# Redesigning a minibinder against Cas2

Our target is the CRISPR-associated endoribonuclease Cas2 from Alphaproteobacteria.

Target sequence: MAKQKRWVRVFAYDVVSNRMRSKVADILEEVAVRVQLSVFEGRLTDRELDAVMARLQPLLTREDKLRVYTLPDGLLAACRRIGGAPLPEQQGFWLL

Starting minibinder: SEEERIERFIRVMLGLAILAKQTGDEELKESVLEKFRETLENAPESLKEIIRKGFEEAKKIIES

Backbone model:
């Protein structure tokens, strides 16, 4: 009965090593879209998020930073009124 | 396109500004403002106006 809802996740990072930073970006591009240097947005279930974070964690040292934010649906709708362009939520992601 | 990316960036940052205000996350508040400054500094002149408008909205949310 456990449905896996996809939530908007925002990944923001500051990775010191150029080599590791490229690997972080490569992994995030599998599941998300880059919206700015070191910022990615993706729609992920909790399981998908956990799997991505497990792949990212060994690439990070104590000088690196990674934050992941989960945005509720209503929050993004409010943001659209301010920013203009519609969110990409209608690409069928909500069917999962 | 770069315009579509910038518009998505603004929406994401405004969503984070709202989240930061609701949760009292001061680090996130500062991160949002810094990302707006960086993006505004580096953006093409044709896109700076929309970024400035988003930045002002983020400041209103965070400081309200």
């Amino acid at each position: 009965m456990a449905k896996q809802k996809r939530w908007v996740r925002v990944f923001a990072y500051d990775v010191v090593s150029n080599r590791m930073r490229s690997k972080v970006a490569d992994i995030l591009e599998e599941v998300a879209v880059r919206v700015q240097l070191s910022v990615f947005e993706g729609r992920l279930t909790d399981r998908e998020l956990d799997a991505v974070m497990a792949r990212l964690q060994p690439l990070l040292t104590r000088e690196d930073k990674l934050r992941v934010y989960t945005l509720p649906d209503g929050l993004l709708a409010a943001c659209r009124r301010i920013g203009g362009a519609p969110l990409p939520e209608q690409q069928g992601f909500w069917l999962l | 396109s770069e315009e579509e990316r910038i518009e998505r960036f603004i929406r994401v940052m405004l969503g984070l500004a709202i989240l930061a205000k609701q949760t009292g996350d001061e680090e996130l508040k500062e991160s949002v403002l810094e990302k707006f400054r960086e993006t505004l500094e580096n953006a093409p002149e044709s896109l700076k106006e929309i970024i400035r408008k988003g930045f002002e909205e983020a400041k209103k949310i965070i400081e309200s």

Every structure and outcome here is a computed prediction; nothing has been measured.

## K21->R

We begin in the binder's first helix, where K21 makes no lasting contact with Cas2. Arginine is predicted to boost binding, so this variant becomes the baseline, the design we build on and compare against. R21 finds no partner either, leaving the gain unexplained.

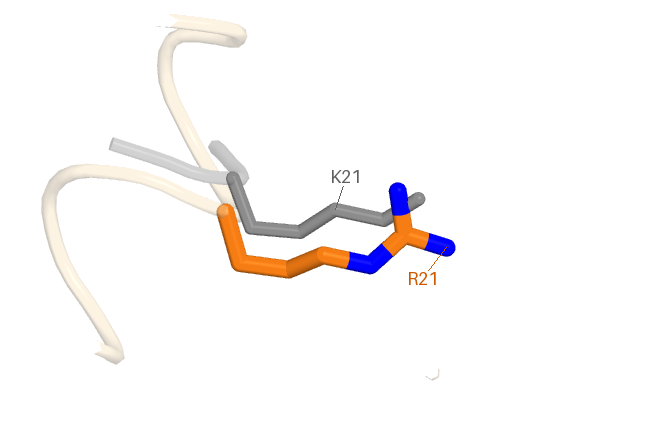
K21->R, old side chain gray and new orange; target residues, blue in close-ups, are too distant to appear. Each close-up shows one of several predicted models, with close polar atoms joined by dashes; the description keeps to bonds found in a majority of the models.

## F9->L/E38->D

Binder F9, in helix 1, rests against target V35 and Q36, while E38, in helix 2, hydrogen-bonds to that same glutamine. Together, the swaps are predicted to diminish binding sharply. The binder shifts, L9 keeps only Q36, and D38 loses contact. Both replacements may lack the necessary reach.

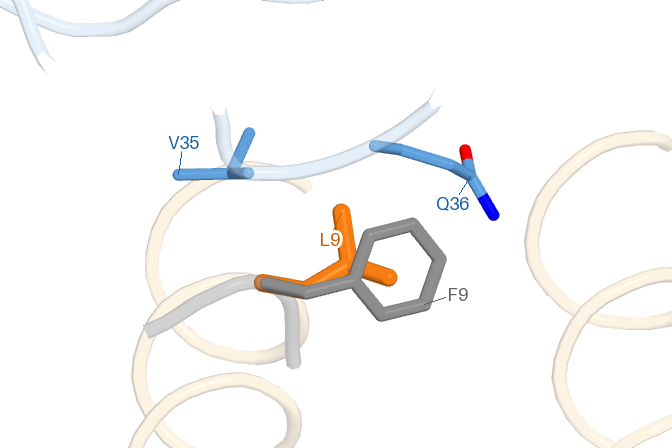
F9->L beside target V35 and Q36.

## R5->I/R8->L

Both helix 1 arginines lie against target V35. R5 also hydrogen-bonds to its backbone, and R8 forms a salt bridge with target E41. Predicted binding is greatly diminished, and no reliable placement emerges, plausibly because hydrocarbon side chains can make neither polar link.

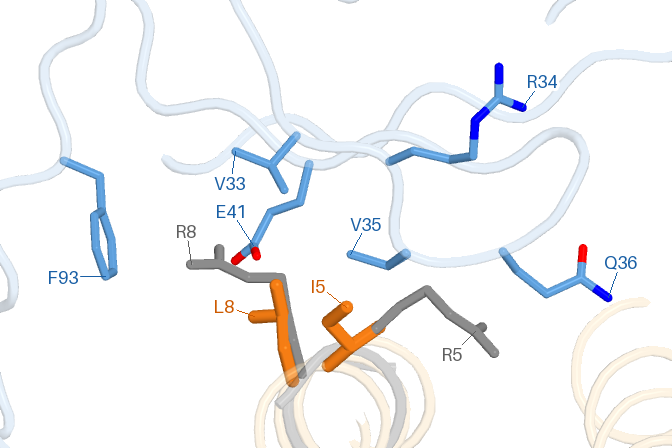
R5->I/R8->L laid onto the earlier pose, near target V33, V35 and E41.

## S31->I

In helix 2, S31 has no stable target partner. This swap is predicted to boost binding, and we keep it. I31 grazes target Y69, and binder R8 gains contact with target V33. Isoleucine may extend the hydrophobic surface around the tyrosine.

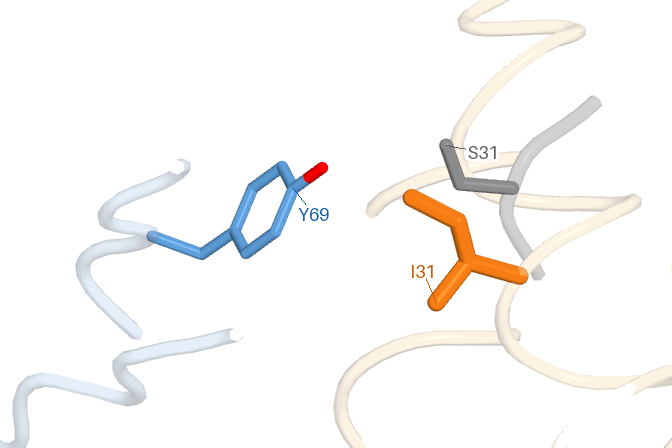
S31->I beside target Y69.

## K35->H

One turn along, binder K35 hydrogen-bonds to target S38 and leans on V39. Histidine is predicted to diminish binding severely. It keeps V39 but loses the hydrogen bond as the pose moves. A short, mostly neutral ring probably cannot stand in for lysine's long, flexible donor.

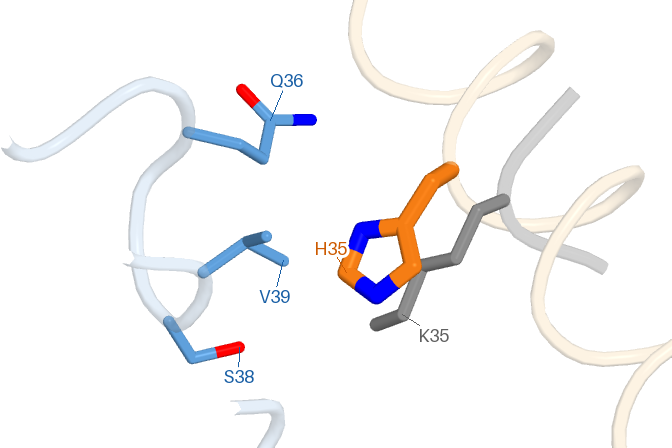
K35->H with target Q36, S38 and V39.

## R5->L/F9->D/L28->I

Binder R5 and F9 both engage target V35, while L28, in helix 2, sits against target Y69. We see a steep fall in predicted binding, with no trustworthy pose. Burying aspartate where phenylalanine sat is a likely cost, although we cannot separate the swaps.

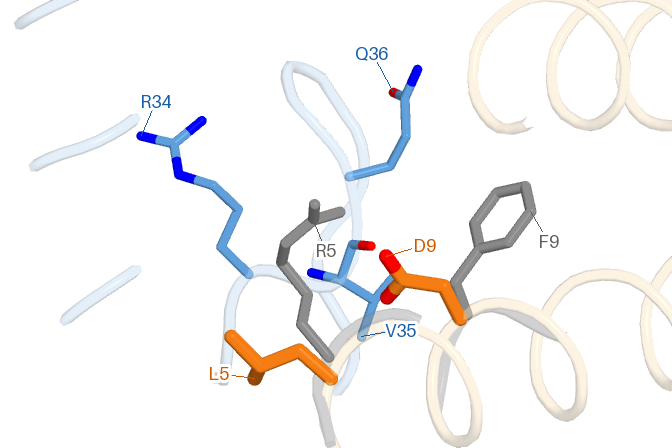
R5->L/F9->D laid onto the earlier pose, with target R34, V35 and Q36.

## E7->I/V12->Y/E27->W

In helix 1, E7 touches target P88 and W94, and V12 touches target V10 and E41. In helix 2, E27 pairs with target R67. The combination is predicted to diminish binding greatly, and its placement is uncertain. Tyrosine may crowd a snug site, and tryptophan cannot preserve the salt bridge.

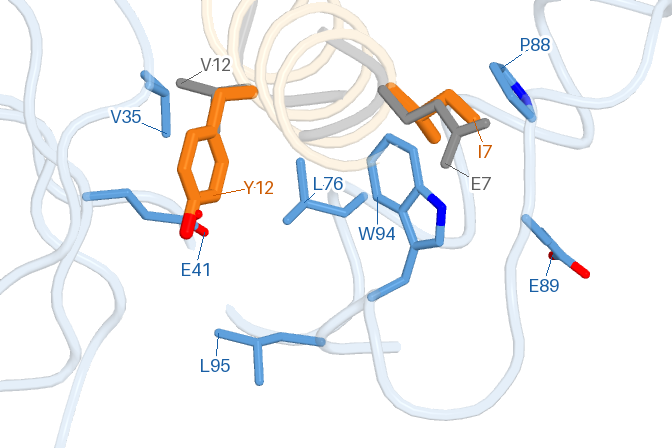
E7->I/V12->Y laid onto the earlier pose, near target E41, P88 and W94.

## R8->Y/R11->F/E27->W

Binder R8 and R11, both in helix 1, form salt bridges with target E41, as binder E27 does with target R67. Predicted binding is strongly diminished. Y8 hydrogen-bonds to E41, F11 retains contact with target L76, and W27 spreads over target A12, K65, R67 and Y69. But the binder moves, and its R5 releases target V35. Aromatic packing apparently fails to repay the lost charge pairs.

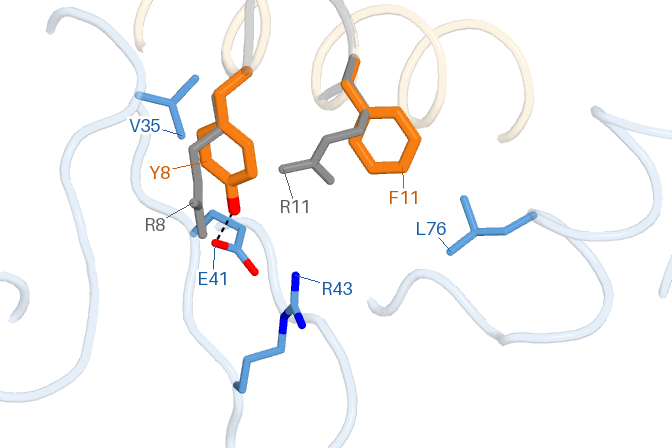
R8->Y/R11->F near target V35, E41 and L76, with the old binder laid onto the new pose.

## M13->Q

M13, in helix 1, only brushes target V39. Glutamine is predicted to diminish binding drastically, leaving no dependable pose. So light a contact hardly explains this; perhaps methionine supports the binder's own core.

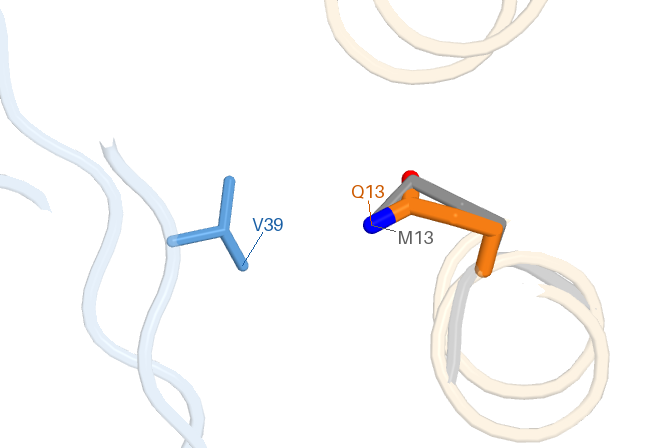
M13->Q laid onto the earlier pose, beside target V39.

## R8->L

Now binder R8 changes alone. It lies against target V33 and V35 and pairs with E41. With leucine, predicted binding is greatly diminished, and the binder cannot be placed reliably. This suggests that the salt bridge is an anchor.

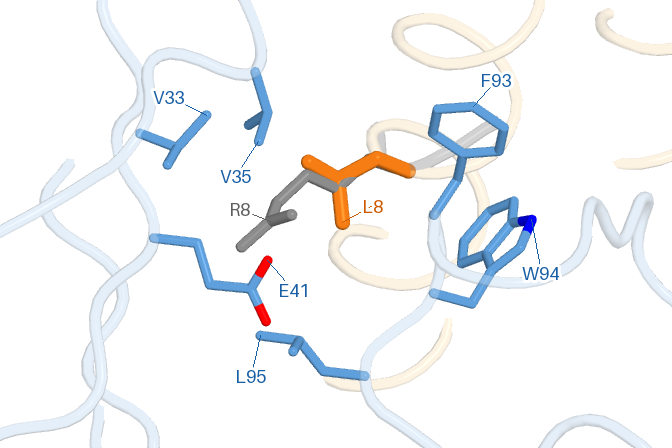
R8->L laid onto the earlier pose, near target V33, V35 and E41.

## R11->G/G15->A

In helix 1, R11 pairs with target E41 and touches L76, while G15 skims target L71, L75 and L76. These swaps are predicted to boost binding, and both join the baseline. In a shifted pose, A15 settles against L75 and L76, while G11 just grazes target L76 and C79. Alanine's methyl may fill a hydrophobic gap, or losing arginine may let the helix resettle. In this setting, the R11 salt bridge is dispensable.

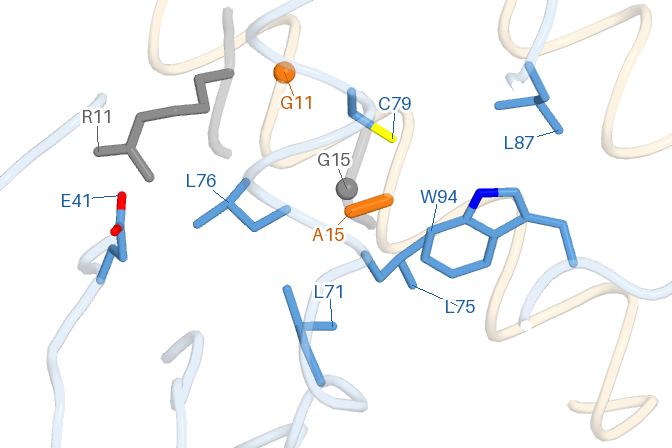
R11->G/G15->A with target E41, L75, L76 and C79.

## F9->P

We return to binder F9, against target V35 and Q36. Proline is predicted to diminish binding heavily. It keeps only V35, the pose changes, and binder K35 loses a hydrogen bond to the backbone of target Y13. Proline offers less surface and probably distorts the helix.

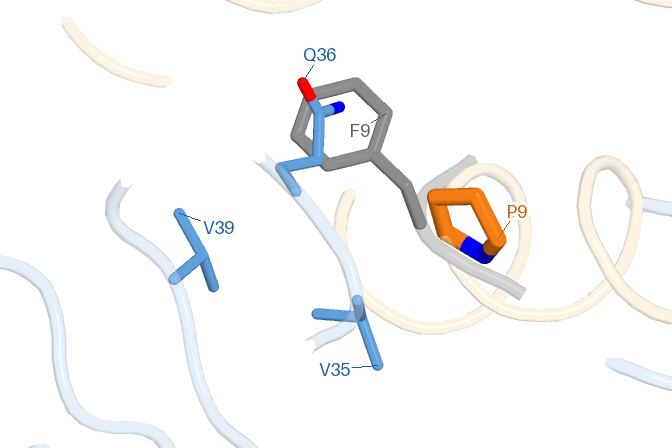
F9->P with target V35, Q36 and V39.

## S46->G/I62->M/E63->N

These helix 3 residues make no sustained contact with Cas2. The variant is predicted to boost binding and becomes our baseline. The new residues also stay off the target, so any effect is presumably indirect. Elsewhere, binder L19 regains target Y69 and binder E38 bonds to target Q36, while some other contacts lapse.

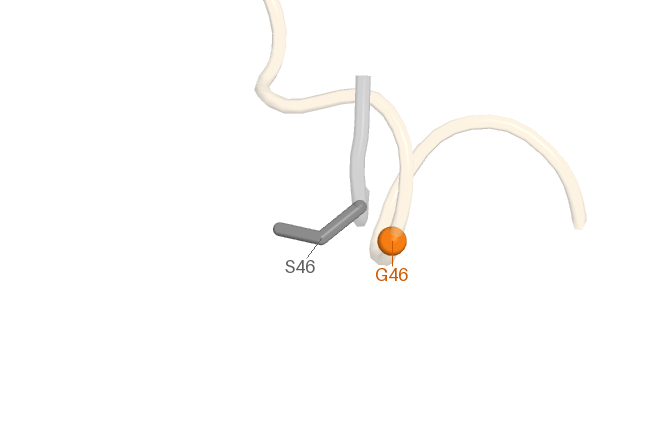
S46->G, with no target residue near enough to draw.

## L28->M/K35->W/E38->Q

Along helix 2, L28 touches target Y69, K35 hydrogen-bonds to target S38 and the Y13 backbone, and E38 bonds to target Q36. The prediction is for much diminished binding. M28 keeps Y69 and W35 covers target A12 and V39, but those hydrogen bonds vanish. As with histidine, packing at position 35 seems a poor substitute.

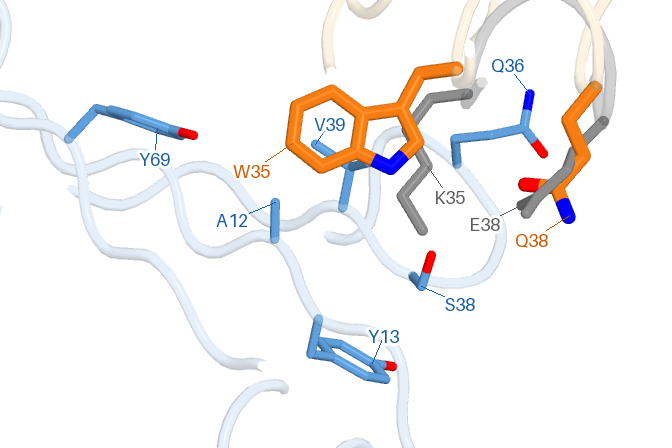
K35->W/E38->Q near target A12, Y13, Q36, S38 and V39.

## E34->K

E34, in helix 2, sits near another negative charge, target D14. Reversing its charge leaves predicted binding essentially unchanged. K34 does form a salt bridge with D14, but surrounding water may blunt its value.

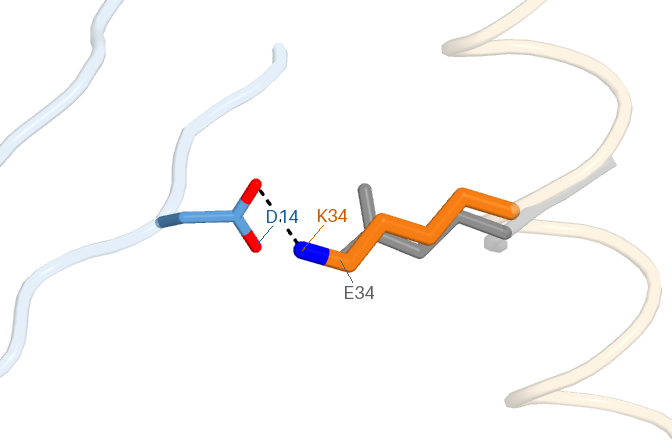
E34->K beside target D14.

## Q22->N

Q22, in helix 1, has no regular partner on Cas2. Predicted binding stays about level, and the baseline stands. N22 also makes no lasting contact, which may be why shortening it matters little.

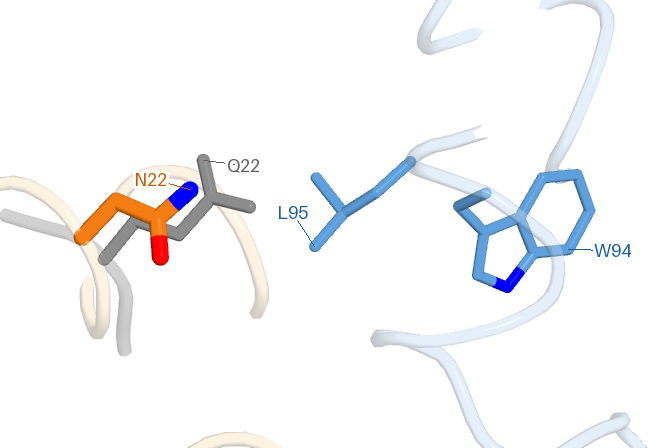
Q22->N with target W94 and L95.

## V12->A

Binder V12 nestles against target V10 and E41. Trimming it is predicted to diminish binding. Alanine only skims those residues and target L76, probably leaving the site underfilled.

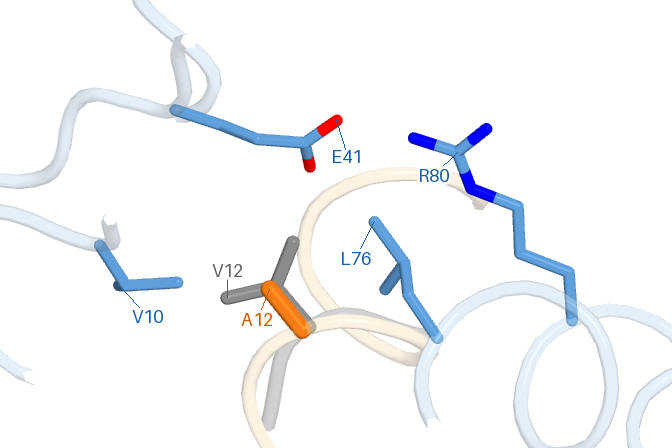
V12->A with target V10, E41 and L76.

## R8->I

Binder R8 still touches target V35 and pairs with E41, and now also lies against the positively charged target R80. Isoleucine is predicted to diminish binding. It keeps only V35, suggesting that the salt bridge outweighs any repulsion from R80.

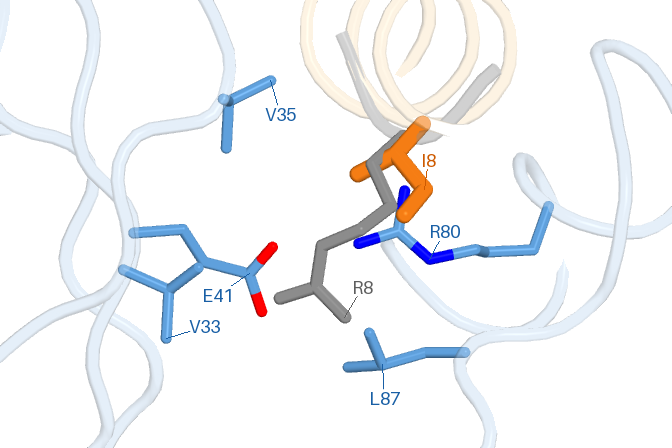
R8->I with target V35, E41 and R80.

## The final design and what Cas2 wants

The best design carries K21->R/S31->I/R11->G/G15->A/S46->G/I62->M/E63->N. Together these are predicted to boost binding greatly over the start, with a confidently modelled interface.

Final sequence: SEEERIERFIGVMLALAILARQTGDEELKEIVLEKFRETLENAPEGLKEIIRKGFEEAKKIMNS

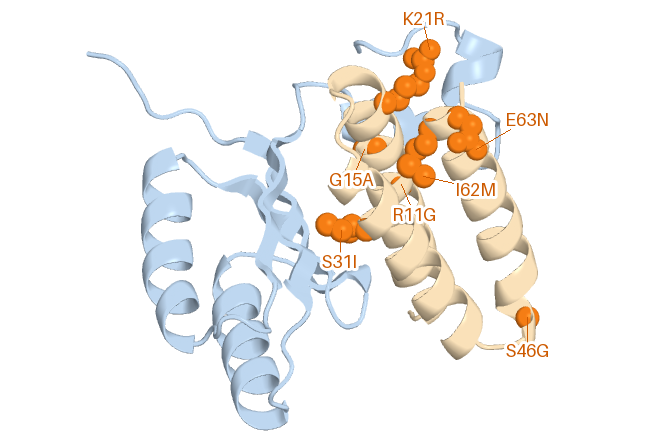
The final complex, target pale blue and binder pale orange, with side chains that differ from the start as orange spheres.

The predictions favor a hydrophobic face spanning two helices, secured by polar links. On binder helix 1, they favor arginine at 8 for target E41, phenylalanine at 9 for target V35 and Q36, and valine at 12 for target V10. Small residues at 11 and 15, tested as a pair, suit the target helix bearing L75 and L76. Binder L16, L19, L28 and I31 supply hydrophobic packing around target Y69.

On helix 2, they favor lysine at 35, reaching target S38 and the Y13 backbone. Glutamates at 27 and 38 serve target R67 and Q36, though these, like binder R5 against target V35, change only alongside other swaps.

The predictions argue against hydrophobic replacements for binder R8, smaller or helix-breaking residues at 9, alanine at 12, glutamine in place of M13, and rings at 35.